Antibody Fv variants against UPF0235 protein CFBP5473_02095

The target was UPF0235 protein CFBP5473_02095, from Rhizobiaceae.

Target sequence: MEHHLSDGRLSQGEAWQQFGDHLRLSVRLTPSGGRDSIDGLEQDADGQTFVKARVTAVPENGKANKALVALLSKSLKRPKSSITFISGETSRKKILRLDGEPEDLIISLQKLLSL

Starting Fv, numbered sequentially along each chain: VH: EVQLVESGGGLVQPGRSLRLSCTASGFSINLHLMDWVRQAPGKGLEWVAEIISYGTRTHTEYAESVKGRFTISRDDSKSIVYLQMNSLRTEDTALYYCTRMVYRKIGPGGETGEAVWGKGTTVTVSS VL: DIQMTQSPSSVSASVGDRVTITCRASQSIDDYLNWYQQKPGKAPKLLIYKASNLASGVPSRFSGSGSGTDFTLTISSLQPEDFASYFCQQRYSDVITFGGGTKVEME

Predicted starting complex, target first:
Amino acid sequence: MEHHLSDGRLSQGEAWQQFGDHLRLSVRLTPSGGRDSIDGLEQDADGQTFVKARVTAVPENGKANKALVALLSKSLKRPKSSITFISGETSRKKILRLDGEPEDLIISLQKLLSL
Amino acid sequence: EVQLVESGGGLVQPGRSLRLSCTASGFSINLHLMDWVRQAPGKGLEWVAEIISYGTRTHTEYAESVKGRFTISRDDSKSIVYLQMNSLRTEDTALYYCTRMVYRKIGPGGETGEAVWGKGTTVTVSS
Amino acid sequence: DIQMTQSPSSVSASVGDRVTITCRASQSIDDYLNWYQQKPGKAPKLLIYKASNLASGVPSRFSGSGSGTDFTLTISSLQPEDFASYFCQQRYSDVITFGGGTKVEME
Repeated sequence: MEHHLSDGRLSQGEAWQQFGDHLRLSVRLTPSGGRDSIDGLEQDADGQTFVKARVTAVPENGKANKALVALLSKSLKRPKSSITFISGETSRKKILRLDGEPEDLIISLQKLLSL
Repeated sequence: EVQLVESGGGLVQPGRSLRLSCTASGFSINLHLMDWVRQAPGKGLEWVAEIISYGTRTHTEYAESVKGRFTISRDDSKSIVYLQMNSLRTEDTALYYCTRMVYRKIGPGGETGEAVWGKGTTVTVSS
Repeated sequence: DIQMTQSPSSVSASVGDRVTITCRASQSIDDYLNWYQQKPGKAPKLLIYKASNLASGVPSRFSGSGSGTDFTLTISSLQPEDFASYFCQQRYSDVITFGGGTKVEME
């Protein structure tokens, strides 16, 4: 039995799932926020972890979703075309596909979420 | 208790090498960004290098002033971060801190982990 | 590299004073700006992260504001333990940089 120290980082596997050539990322998006920002991690009552994001864009006509992709592209320094929705396009809780080498993507996410 | 202890500093001549060690206790370093930051006497803070590893990937970054001369590395089984300093110059004279980047634990309670700094180890480069 | 220009370089102040320190980045760093406090002979201590969030255990008299290129640290009512040096740090780039520091000293 191993004692495991919790640190809330994405490397715990709760906000992301690794595949061979991509990463799936769980995001909770707040549209019509005060600014475009990646705010950290959130864990819900079921123990699921999400990357918290907010955008100034309104939710209508996919504007918030487009702003989320732009925010992630800028923050992770990856092309917008490498970031696509798997689910949750009409929901605050979303799953996105991030194309690329998954361990490098996880490192980029950890750096983005570090202070 | 979370603690970082730096060692390996000393007085060396220009052009020589030193290896600094940062021994971590109370946490696992393999889930954290680990940095070296230095402070020359009477001067401000200067970031030197950063390391993070996940799976088979390791990412390192260096300040331009040390690139090509310094190498940051880690040994997770010993909980040590190293700074190999080659071709030392007088401007490398400083107190060298090892630091763990602060993280935010999110969940019931909403607490954050504290940024951790060692007390530093002094490197003096002169003849 | 992103230059961080911090001002003033020093401030003489009395207990109870409001102290304002500014930090300017040479390009936008969004809100990826931290503030550290350092007392003589001690390691730096994180005060503010992501421009405006207080680190754990930091008194509410400290506040941070700004985004983009212009950032401010404010101490609303200076206390005796606040005489120290203060540094801003950007983490927007993979290459980390600090401001030159501001020494807050007793008048």

All structures and binding outcomes described here were predicted by computation, and none was measured.

The first mutant combined VH Tyr54Trp/Tyr103Asp/Gly107Arg with VL Arg91Gly, and predicted affinity fell sharply. In the starting design, VH Tyr54 lay against target Trp16, Glu103, Ile106 and Ile107, and VL Arg91 against target Leu115. VH Tyr103 only grazed target Asp7, and VH Gly107 had no consistent partner. The mutant could not be placed reliably on the target, and no single change could be blamed. The starting design remained the current lead.

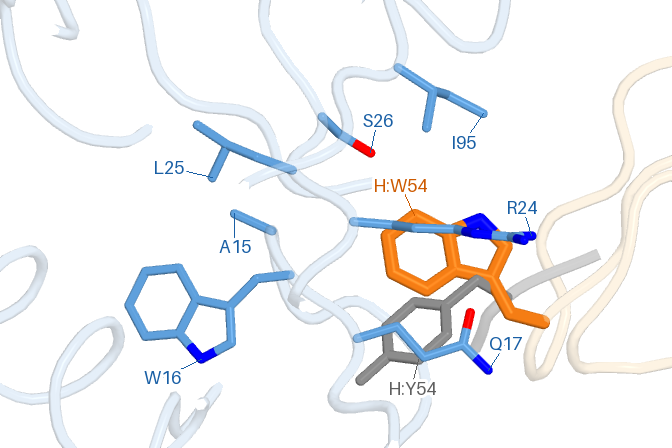
VH Tyr54Trp near target Trp16, Gln17 and Arg24, with the earlier binder overlaid on the new pose, the old side chain in gray, the new in orange and the target in blue. Throughout, dashed lines are the polar contacts of just the one model drawn; the text follows the consensus of the predictions, so the two can differ.

VH Thr56Tyr was predicted to be harmless but brought no gain. Threonine had hydrogen-bonded to target Glu103 through both backbone and side chain, whereas tyrosine kept only the backbone bond. The binder also shifted, bringing VL Asp31 into closer packing with target Arg35. Either the threonine hydroxyl mattered little or the shift made up for it. The change was not kept.

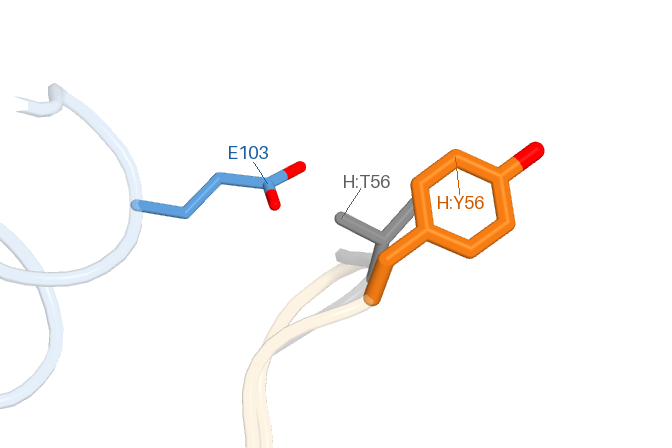
VH Thr56Tyr beside target Glu103.

With VH Ile106Leu, the modelled interaction got stronger. Isoleucine at this CDR-H3 position had touched Leu41 and Glu42 on a target strand, while leucine rested on Leu41 alone. Its different branching may have suited this loop, but the contacts did not explain the gain. This mutant became the current lead.

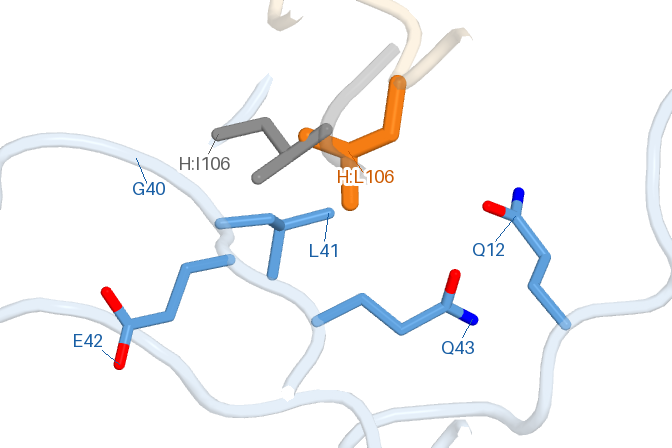
VH Ile106Leu with target Gly40, Leu41, Glu42 and Gln43.

VL Lys50Trp left predicted affinity about where it was. The CDR-L2 lysine had donated a hydrogen bond to the backbone of target Ile38, and tryptophan instead spread over target Asp39, Leu113 and Leu115. The broad aromatic surface apparently repaid the lost polar bond and little more, so the current lead kept its lysine.

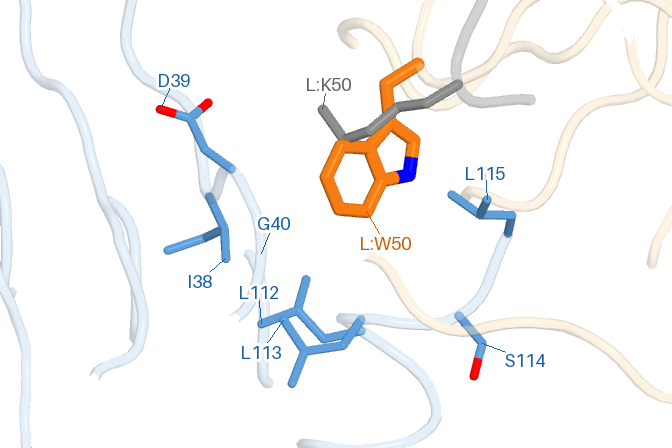
VL Lys50Trp among target Ile38, Asp39, Leu113 and Leu115.

VL Arg91Ala was predicted to be very harmful. The CDR-L3 arginine had lain against target Leu115, and cutting it back to a methyl group left the Fv without a dependable binding position. Arginine evidently helped hold the modelled complex together, though alanine removed both reach and charge and could not distinguish their roles.

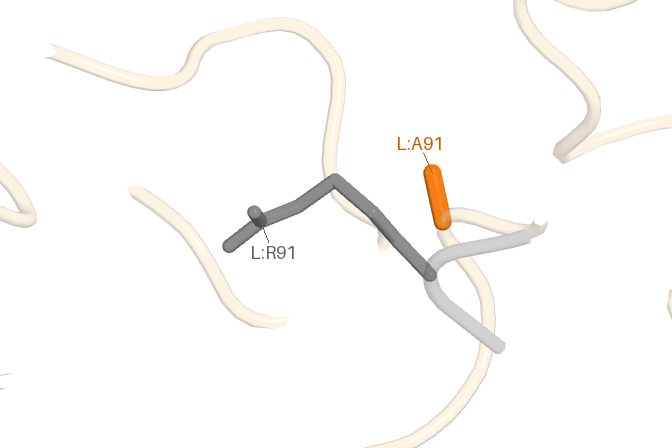
VL Arg91Ala, with the earlier binder overlaid on the new pose and no target residue near enough to draw.

Predicted affinity fell steeply when VH Tyr54Asn/Gly55Ala was combined with VL Tyr32Leu/Arg91Glu. In the current lead, VH Tyr54 covered Glu103, Ile106 and Ile107 on a target helix, and VL Arg91 met target Leu115. VH Gly55 and VL Tyr32 brushed target Glu103 and Leu112, respectively. The mutant's placement was too uncertain to yield contacts. Losing the arginine could have been enough, given the alanine result, so the cost of the other changes stayed unknown.

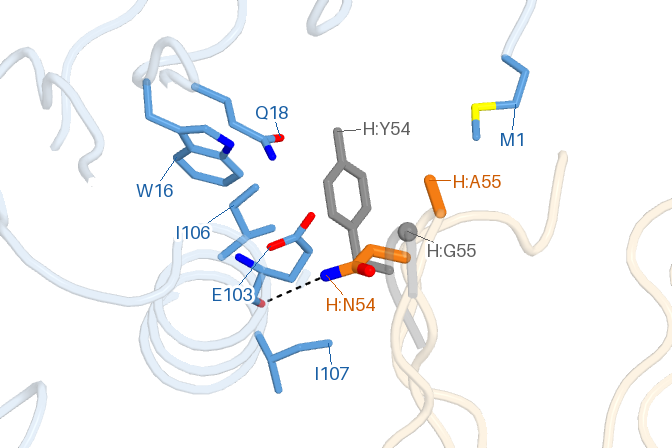
VH Tyr54Asn/Gly55Ala with target Trp16, Glu103, Ile106 and Ile107.

VH Ile52Tyr/His59Tyr/Lys105Gln together with VL Asp30Tyr made the modelled interaction much weaker. VH Ile52 had sat against target Ile107 and Gln110, and VH His59 had touched target Ile107 and hydrogen-bonded to target Asp104. VH Lys105 had no lasting contact, and VL Asp30 only just reached target Lys74. No reliable arrangement emerged for the mutant. The larger rings may have crowded CDR-H2 against the target helix, but none of these changes was tested alone.

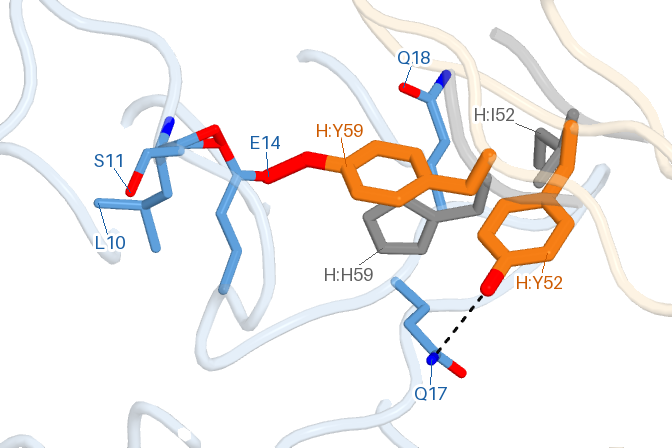
VH Ile52Tyr/His59Tyr near target Leu10, Glu14 and Gln17, with the earlier binder superimposed on the new pose.

VL Arg91Asn caused a large fall in predicted affinity. Where arginine had pressed against target Leu115, the shorter, neutral asparagine merely skimmed target Ser114 and Leu115. VH Leu31 also lost its contact with target Gln110, suggesting that this VL position affected how the heavy chain was seated.

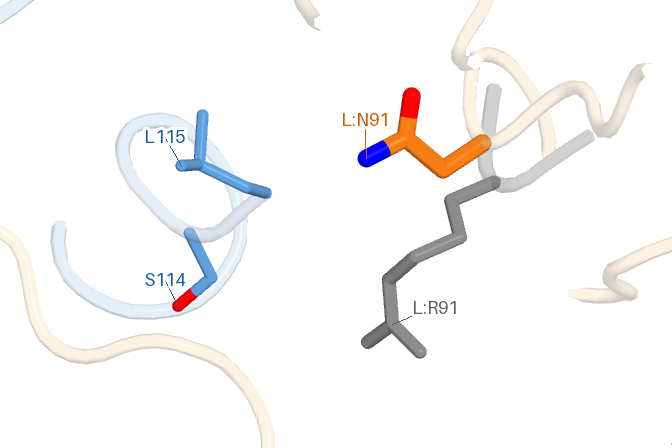
VL Arg91Asn beside target Ser114 and Leu115.

The modelled interaction got weaker with VH Arg57Asn. This CDR-H2 arginine had stretched across an acidic patch of target Glu101, Glu103 and Asp104, forming salt bridges with Glu101 and Asp104. Asparagine reached the same residues but replaced the salt bridges with hydrogen bonds, and a new bond from VH Glu111 to the backbone of target Leu41 did not make up the difference. The patch seemed to prefer a positive charge to a neutral donor, and arginine stayed.

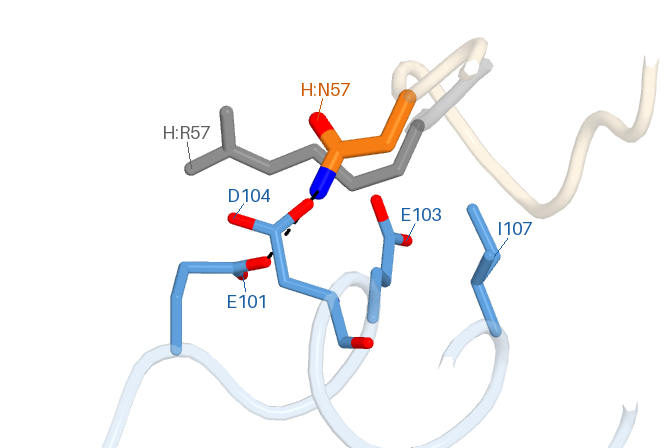
VH Arg57Asn with target Glu101, Glu103 and Asp104.

VL Arg91Met was predicted to be severely harmful. Methionine lay against target Leu115 as arginine had, so keeping that contact was not sufficient. This pointed to arginine's charge or hydrogen-bonding capacity. Leu115 ended the modelled target chain, making attraction to its terminal carboxylate one possibility, although no such salt bridge was identified.

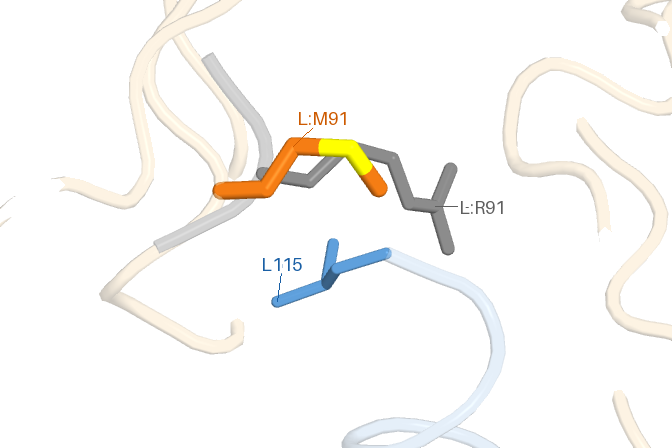
VL Arg91Met next to target Leu115.

With VH Met101Leu/Tyr103Thr/Arg104Ile/Leu106Ile, predicted affinity rose. All of these changes lay in CDR-H3. VH Leu101 reached target Ser114 and Leu115, where methionine had made no regular contact. VH Thr103 touched target Leu41 and hydrogen-bonded to target Gln110, replacing tyrosine's faint contact with target Arg9 and Ser114. VH Ile104 gave up arginine's bond to the backbone of target Asp39, kept the contact with Leu115, added Gly40 and Leu113, and formed backbone-to-backbone hydrogen bonds with target Leu41 and Leu113.

The restored VH Ile106 also paired its backbone with target Leu41, which leucine had simply rested on, and contacted target Asp39, Gly40, Glu42 and Lys52. Threonine and isoleucine are beta-branched and favor an extended backbone, which may have helped the loop run alongside the target strand. No change could be credited individually, and leucine's earlier advantage at VH 106 may have depended on its neighbors. The whole set was carried into the current lead.

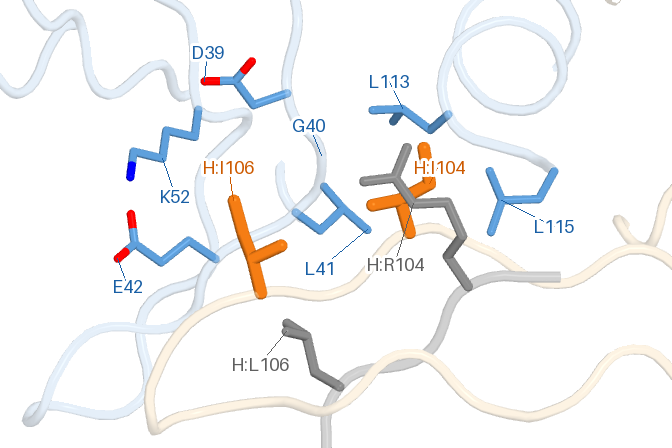
VH Arg104Ile/Leu106Ile with target Asp39 through Glu42, Lys52, Leu113 and Leu115.

VL Asp30Pro weakened the modelled interaction. In the current lead, this CDR-L1 aspartate formed a salt bridge with target Lys74. Proline made only glancing contact with target Arg35, and VL Tyr32 came away from target Leu112. Both the missing charge and proline's restricted backbone could have contributed, and aspartate was retained.

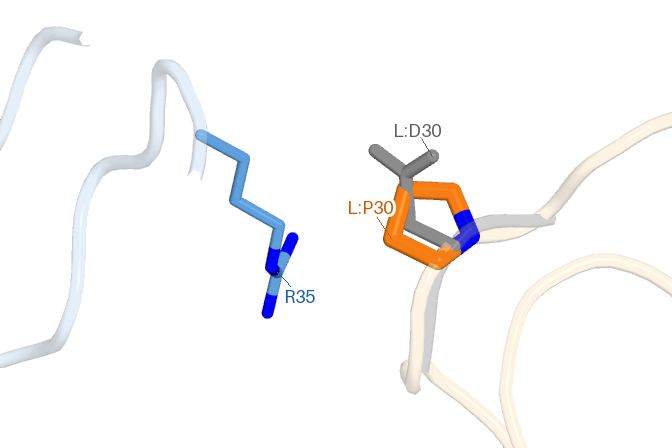
VL Asp30Pro near target Arg35, with the earlier binder overlaid on the new pose.

Combining VH Ile52Tyr/Arg57Gly/Leu101Phe with VL Asp94Ser sent predicted affinity far down. Beforehand, VH Ile52 had contacted target Ile107 and Gln110, and VH Leu101 target Ser114 and Leu115. Salt bridges had joined VH Arg57 to target Glu101 and Asp104, and VL Asp94 to target Lys77. The mutant had no trustworthy modelled position. Removing charged partners while enlarging packed side chains was a plausible cause, but the effects could not be separated.

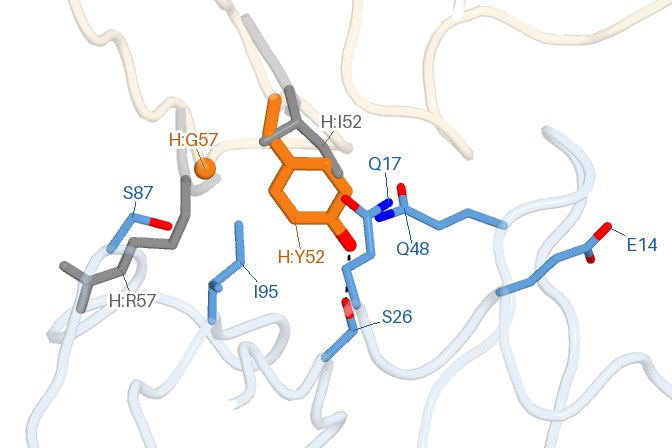
VH Ile52Tyr/Arg57Gly near target Glu14, Gln17 and Ser26, with the earlier binder superimposed on the new pose.

VH Ile29Leu was predicted to be helpful. Neither residue at this CDR-H1 position made sustained contact with the target, so the contacts offered no explanation. An indirect effect on the shape of the loop carrying VH Leu31 and Leu33 was possible. The mutant became the current lead.

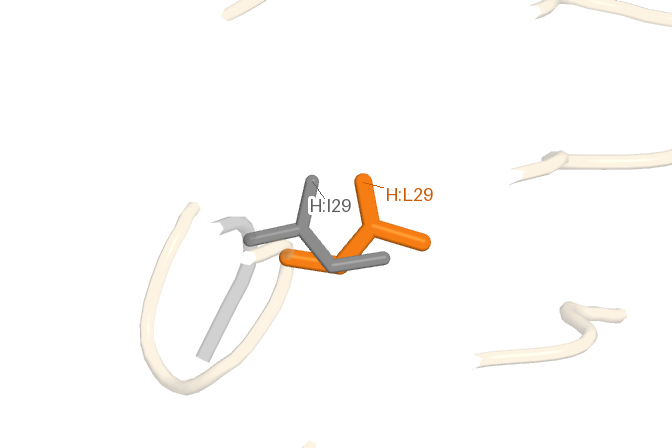
VH Ile29Leu, with no target residue close enough to show.

VL Arg91Asp made the modelled interaction far weaker. A short, acidic side chain replaced the long, basic one that had lain against target Leu115, and the Fv could no longer be positioned with confidence. The apparent need for arginine had thus persisted after the changes to CDR-H3.

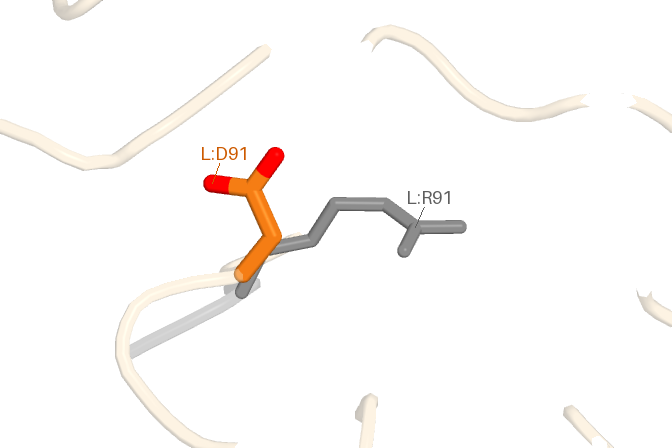
VL Arg91Asp, with the earlier binder overlaid on the new pose and no target residue within drawing range.

The best design overall carried VH Ile29Leu/Met101Leu/Tyr103Thr/Arg104Ile, with VH 106 back at isoleucine and VL unchanged. Its predicted affinity was far above that of the start, and its interface was modelled with confidence.

Final sequence: VH: EVQLVESGGGLVQPGRSLRLSCTASGFSLNLHLMDWVRQAPGKGLEWVAEIISYGTRTHTEYAESVKGRFTISRDDSKSIVYLQMNSLRTEDTALYYCTRLVTIKIGPGGETGEAVWGKGTTVTVSS VL: DIQMTQSPSSVSASVGDRVTITCRASQSIDDYLNWYQQKPGKAPKLLIYKASNLASGVPSRFSGSGSGTDFTLTISSLQPEDFASYFCQQRYSDVITFGGGTKVEME

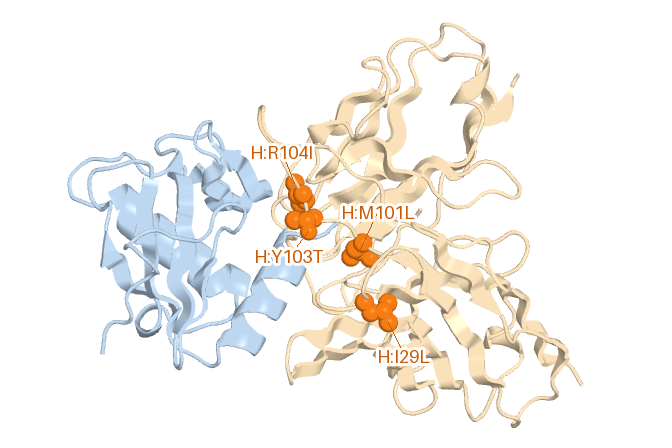
The final complex, with the target in pale blue, the binder in pale orange and the side chains that differ from the start as orange spheres.

Overall, the predictions favored a CDR-H3 that engaged both the target strand around Leu41 and the target's C-terminal residues. Aliphatic side chains at VH 101, 102, 104 and 106, with a small polar threonine at VH 103, gave close packing alongside backbone hydrogen bonds. Along the target helix from Glu103 to Lys111, the best design used hydrophobic VH Leu31, Leu33, Ile52 and Tyr54, with hydrogen bonds from VH Thr56 and His59. Leucine was preferred to isoleucine at VH 29 despite making no steady contact.

The predictions also favored particular charges: arginine at VL 91 beside target Leu115 above all, then arginine at VH 57 for target Glu101 and Asp104, and aspartate at VL 30 for target Lys74. VL Asp31 and Asp94 paired with target Arg35 and Lys77, though neither was tested alone. The changes to avoid were neutral or acidic replacements at VL 91, loss of the charge at VH 57 and proline at VL 30. Tyrosine at VH 52 was suspect only from combined mutants, and larger aromatics at VH 56 or VL 50 brought no predicted benefit.